# Designing an antibody Fv against a streptococcal DUF6287 protein

The target is a DUF6287 domain-containing protein from Streptococcus.

Target sequence: MASEQTSSGDLNIDQILNGDYTSLAGTWKNGRGQTFEFSDEGMLEGMNISSPRESSYGTVTLACGAANGAPGGFAIEVYPTGVKNPKGDHSDSSQTRLIAGQQFIDFPAEAYYYRE

Starting Fv, with heavy and light chains each numbered sequentially: VH: QVQLQQSGAELAKPGASVNLSCKASGYTLPNTADHWVKQRPGQGLEWIGYINIDNGYTSYNQQFKDKATLTADKSSSTAYMQLSRLTYEDSSVYYCARHTWDPEDFFSGMDVWGTGTTVTVSS VL: DVLMTQIPLSLPVSLGDQASISCRSSQNLLNLYGFNYIEWYLQKPGQSPKLLIYKLFTRASGVPDRFSGSGSGTDFTLKISRVEAEDLGVYYCFQLSQPPFTFGSGTKLEIK

Predicted structure:
Amino acid sequence: MASEQTSSGDLNIDQILNGDYTSLAGTWKNGRGQTFEFSDEGMLEGMNISSPRESSYGTVTLACGAANGAPGGFAIEVYPTGVKNPKGDHSDSSQTRLIAGQQFIDFPAEAYYYRE
Amino acid sequence: QVQLQQSGAELAKPGASVNLSCKASGYTLPNTADHWVKQRPGQGLEWIGYINIDNGYTSYNQQFKDKATLTADKSSSTAYMQLSRLTYEDSSVYYCARHTWDPEDFFSGMDVWGTGTTVTVSS
Amino acid sequence: DVLMTQIPLSLPVSLGDQASISCRSSQNLLNLYGFNYIEWYLQKPGQSPKLLIYKLFTRASGVPDRFSGSGSGTDFTLKISRVEAEDLGVYYCFQLSQPPFTFGSGTKLEIK
């Protein structure tokens, strides 16, 4: 019997799709030492997060750009546990993780961000 | 489609000021930056600065900080640039350009340009 | 300020040639998240600049696939695989990583 599951490490995809980014809160770090530091409200300082879109394989893509409209936009793709990048996945899919990109490809393992 | 309409040519004397405008028409996205670019005859492009149309935030090239003042009218989607204390070196074509925030592409470059406003400083 | 040095200043070609234009920044342009924000523009005589490439390698709408951008850090290249008459003009690189944003000096693509 299927049951609704909630884990402490999982993101709330439905909330994210509705523009509630609070489940992203905290610090995420990749293997290159780069970080995302989301506020308790799920916001990045000086950034505008918008346009959440669900993929056919269970991720959500977010548009990120400077709040002042300056250049530098990119996308964040949010991976719940167990969901893999269909273009090839070198991450630890037993964990929730993020990827940032200007296009989505097969990323190396060190590119993925995990909760600290 | 976004199009930028720039104000007409300006003829001014040294020491005067001129005001240039750049009005967007058609579909526009919120939180866009309006960039201003200078080009002297036969020379390259120089970035002056930008203004965020929605919130009025500005960023300037230091070389133009005392020359140019950027303002905007959000309700008409119009950006303005005042050039002050004109000298002969200010004789140029001045372009405005904006990037389009496309949800499919998340961000584009300066893909919409005005046709330029020629400013001629002469005595 | 970041200086963008374009090489060459003038690039004479025959139609159908491959062309390569180099742009070098005075400092590393990778941002906090590891991206370069480099754009390429073409300006034909009497016209406004036209966006060709943004985000280093993404072609703007309507730009033919004979145009490609590449590079990383400090060295950036625009390639045209097969030059056509409509490609002639002055090419500018533009960096958007560090204010003040800066254009390169320009490269004139012209017939031999």

Every structure and binding outcome here comes from computation, not from experiment.

## Heavy CDR3 and the light-chain loops

Trial 1 pairs heavy P103R with light Y33L, leaving the Fv a weaker predicted binder. Heavy P103 only grazes target S51 and R53, while light Y33 rests against target F36 and F74 and hydrogen-bonds through its backbone to target Q34. The variant has no reliable modelled pose. Arginine may repel target R53, or leucine may fit the aromatic patch less well. The starting design stays.

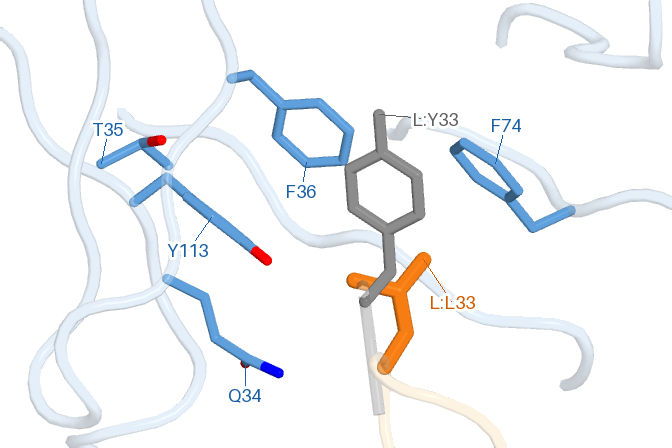
Light Y33L near target Q34, F36 and F74, with the old side chain gray, the new one orange and the target blue. These views use one predicted model apiece and draw its polar contacts as dashes; some don't hold up in repeat predictions, and the text doesn't count them.

In trial 2, heavy Y57L and light F101Y together appear roughly neutral for predicted binding. Leucine takes over tyrosine's contact with target N68, and light 101 still sits against target P71. Both swaps preserve a contact without adding one, and neither is kept.

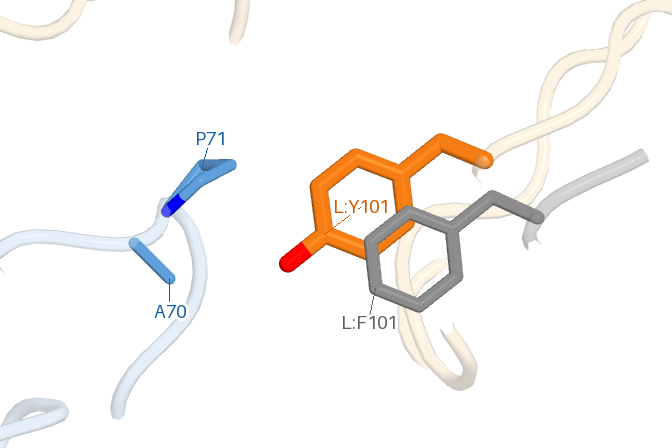
Light F101Y beside target A70 and P71.

When trial 3 makes light Y37L and light L96P, predicted affinity slips. Light Y37 lies over target G72 and G73 and hydrogen-bonds to the G73 backbone, while light L96 touches target P71. The new pose is uncertain, but leucine cannot supply that side-chain bond, and proline may distort light CDR3. Both are dropped.

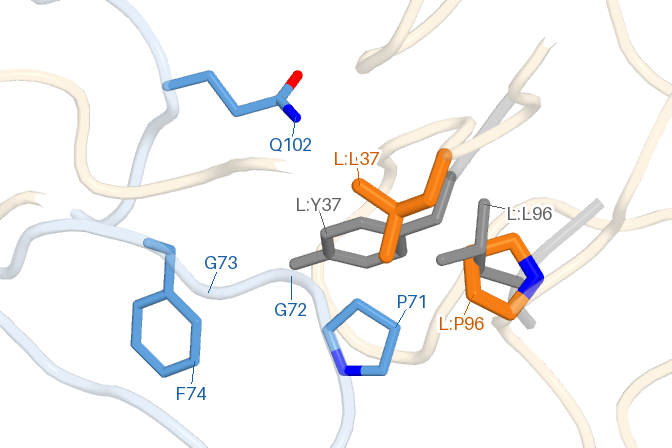
Light Y37L and L96P around target P71, G72 and G73.

## The edges of the site, near target N68 and Q34

Trial 4 brings heavy A33T and light L32K, leaving the Fv a stronger predicted binder. Alanine brushes target G69, and the larger threonine just reaches target P71 too. Light 32 only skims target Q34 either way. Heavy N52 gains a hydrogen bond to the target G69 backbone, so the loops may be settling more snugly. This becomes the best design so far.

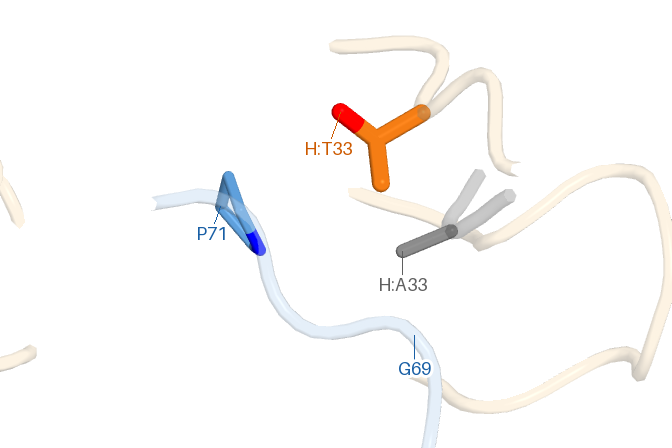
Heavy A33T beside target G69 and P71.

Taken together, trial 5's heavy Y57D and light G34N appear to disfavor binding strongly in the prediction. Heavy Y57 leans on target N68, and light G34 has only a faint contact with target Q34. With no dependable pose for the variant, the contacts cannot say which swap matters. Neither carries forward.

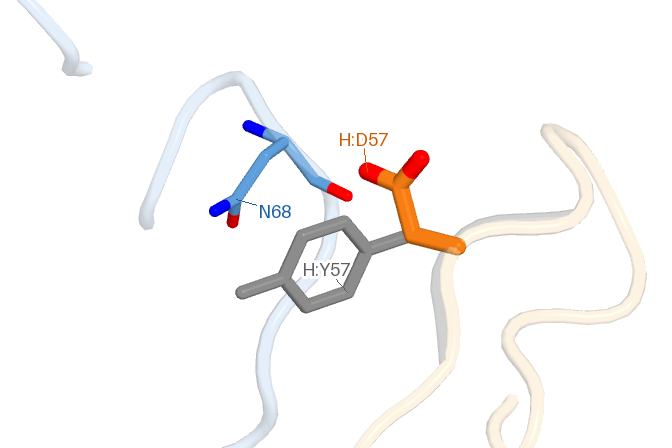
Heavy Y57D near target N68, with the variant laid onto the earlier design's pose.

With heavy N31S and light Y33D in trial 6, predicted affinity falls sharply. Heavy N31 hardly meets target G69, whereas light Y33 covers target F36 and F74. The new arrangement is unresolved, but placing a charge against those greasy rings is a plausible cost. The pair is discarded.

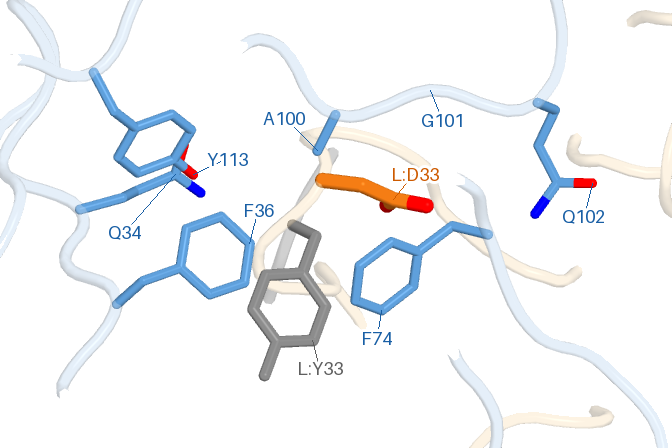
Light Y33D among target Q34, F36, F74 and A100.

Trial 7 combines heavy N52Y and light Y33K, leaving a much weaker predicted binder, again without a trustworthy pose. Tyrosine may be too bulky to reproduce heavy N52's bond to the target G69 backbone, and lysine brings another charge to target F36 and F74. Trial 4's design remains the best so far.

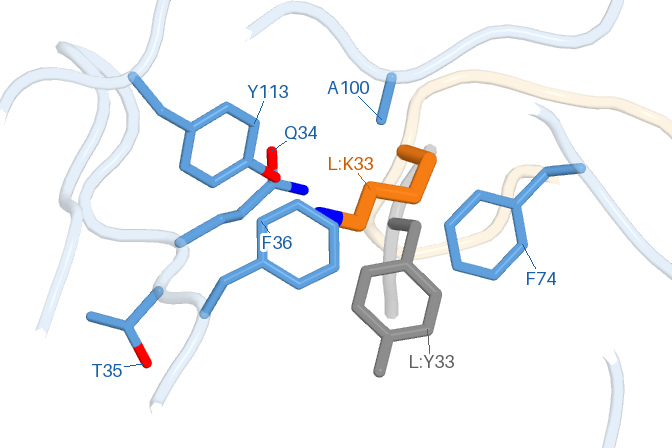
Light Y33K near target F36 and F74, with the variant laid onto the earlier design's pose.

As a pair, heavy N55D and light K32R in trial 8 appear to disfavor predicted binding. Heavy N55 hydrogen-bonds to the target N68 backbone, but aspartate, which lacks the amide's donor group, makes no lasting contact. Heavy N52 also loses its bond to target G69. Light R32 turns a glancing contact with target Q34 into a hydrogen bond from its own backbone, apparently too little compensation. Neither swap stays.

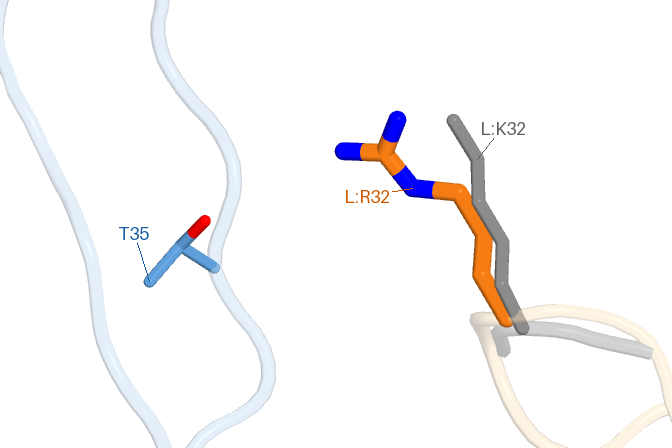
Light K32R beside target T35.

## Around the target's P71–G73 loop

Once trial 9 makes heavy S108D and light G34D, predicted affinity climbs. Serine has no consistent target contact, but heavy D108 nestles against target G72 and hydrogen-bonds to the G73 backbone. Glycines leave their backbone exposed, which probably suits a short hydrogen-bond acceptor. Light D34 turns a faint contact with target Q34 into a hydrogen bond.

Nearby, heavy W101 reaches target G73, heavy E104 adds a backbone bond to target R53, and light Y37 bonds to the target G72 backbone, although heavy F107 leaves G72. Both swaps join the best design so far.

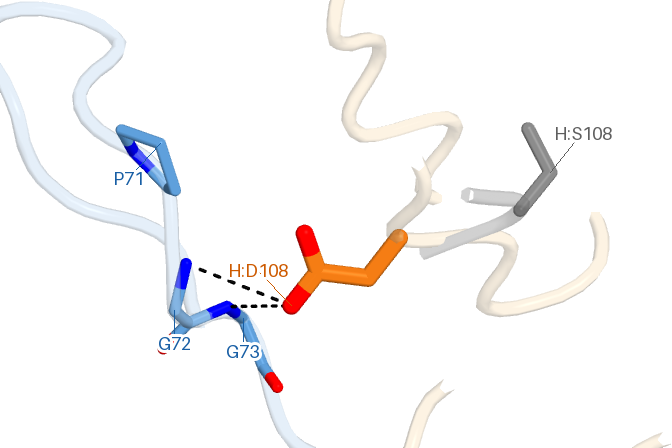
Heavy S108D beside target P71, G72 and G73.

Trial 10 tries heavy D108Y and light Y33L, leaving the Fv a weaker predicted binder. Tyrosine loses aspartate's hold on target G72 and G73, and light Y37's bond to G72 goes too. Light L33 keeps the contact with target F36 and also reaches F74, so the lost loop bonds seem the likelier explanation. Both swaps are set aside.

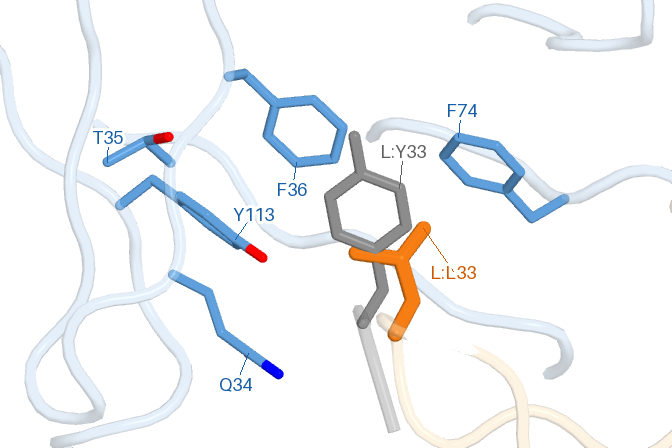
Light Y33L near target Q34, F36 and F74.

Taken together, heavy E104K and light Y37F in trial 11 appear to work against predicted binding. Heavy E104 holds target R53 with a salt bridge and a backbone hydrogen bond; lysine merely lies against it, like charge beside like. Light F37 still covers target G72 and G73 but has no hydroxyl to bond to their backbone. Either loss could matter, and neither swap is kept.

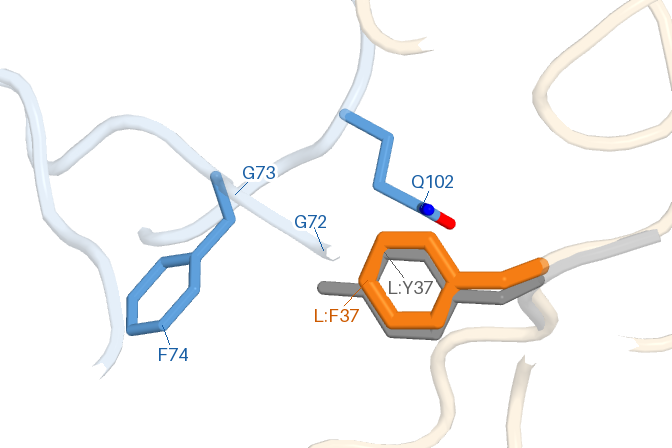
Light Y37F beside target G72, G73 and F74.

Where trial 12 makes heavy Y57D and light F101Y, predicted affinity rises. Heavy 57 only brushes target N68 before and after, and light 101 stays against target P71, so the contacts do not explain the gain. Both swaps appeared earlier, in trials 5 and 2, which suggests that their partners and background matter. They now enter the best design so far.

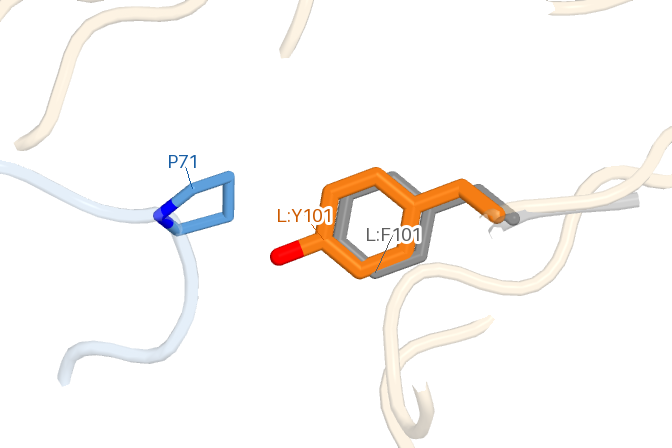
Light F101Y against target P71.

## Light CDR1 and target A100–Q102

Trial 13 introduces light F35V and light N36M, leaving the Fv a stronger predicted binder. Light F35 spans target F74, A100, G101 and Q102, while valine touches only G101. Light 36 trades a backbone hydrogen bond to target Q102 for a slight contact, and light K32 and D34 lose their bonds to target Q34.

Across the site, however, heavy T33, H35 and Y50 close onto target G69, P71 and A70, respectively. The smaller side chain may let the whole Fv seat differently. The pair is carried forward.

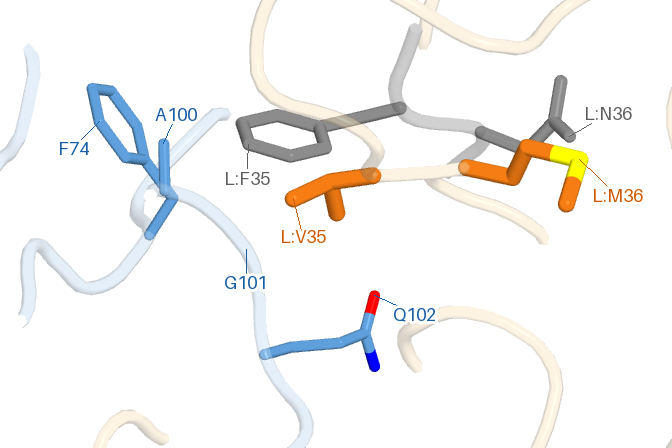
Light F35V and N36M near target F74, A100, G101 and Q102.

As a pair, heavy D108T and light Y33F in trial 14 appear to disfavor predicted binding heavily. Threonine loses aspartate's bonds to the target G72 and G73 backbone. Light F33 keeps target F36 and F74 but loses A100 and a backbone-to-backbone bond with G101.

Heavy W101 also leaves target C64 and G73, and heavy P103 loses its backbone bond to target R53. New contacts from heavy Y50 to target P71 and heavy F107 to target G72 apparently fall short. Neither swap stays.

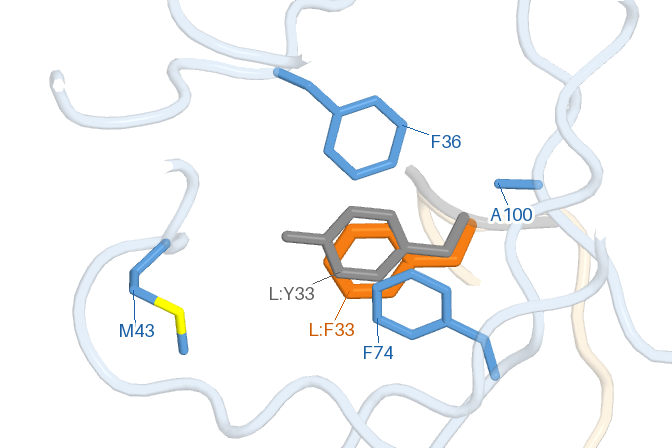
Light Y33F among target F36, M43, F74 and A100.

## The whole interface

The best design overall comes from trial 13, with heavy A33T, Y57D and S108D and light L32K, G34D, F35V, N36M and F101Y. It is predicted to bind far better than the start, with a confidently modelled interface.

Final sequence: VH: QVQLQQSGAELAKPGASVNLSCKASGYTLPNTTDHWVKQRPGQGLEWIGYINIDNGDTSYNQQFKDKATLTADKSSSTAYMQLSRLTYEDSSVYYCARHTWDPEDFFDGMDVWGTGTTVTVSS VL: DVLMTQIPLSLPVSLGDQASISCRSSQNLLNKYDVMYIEWYLQKPGQSPKLLIYKLFTRASGVPDRFSGSGSGTDFTLKISRVEAEDLGVYYCFQLSQPPYTFGSGTKLEIK

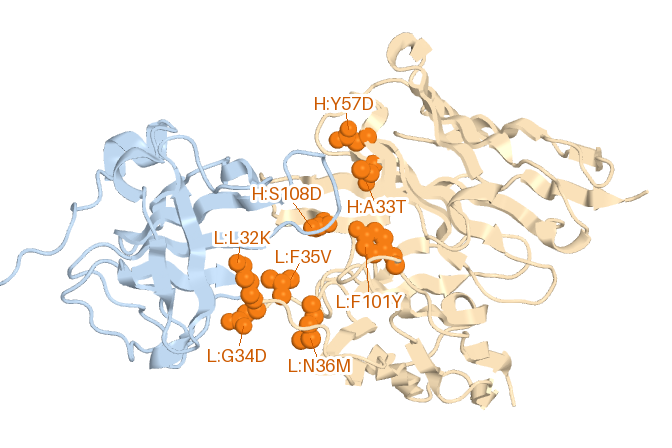
The final complex, with the target pale blue, the binder pale orange and the side chains that differ from the start as orange spheres.

Every trial changes two residues, so lessons about single positions are inferences. The predictions favor a binder that surrounds the target's N68–G73 loop. Heavy H35 and H99 and light L96 and Y101 enclose P71, while heavy N52 bonds to the N68 backbone. Aspartate at heavy 108 and tyrosine at light 37 supply hydrogen bonds to the G72 and G73 backbone.

Beside that loop, the models favor large aromatics: heavy W101 and F106 over the strands around target A63, and light Y33 against target F36 and F74. Acidic residues suit the flanking arginines, with heavy E104 beside target R53 and light D34 forming a salt bridge with target R32. Light K55 and F57 cover target Q102, and a small valine suffices at light 35.

The predictions argue against charge at light 33, positive residues at heavy 103 or 104, and swaps that give up the hydrogen bonds of heavy N52, heavy D108 or light Y37.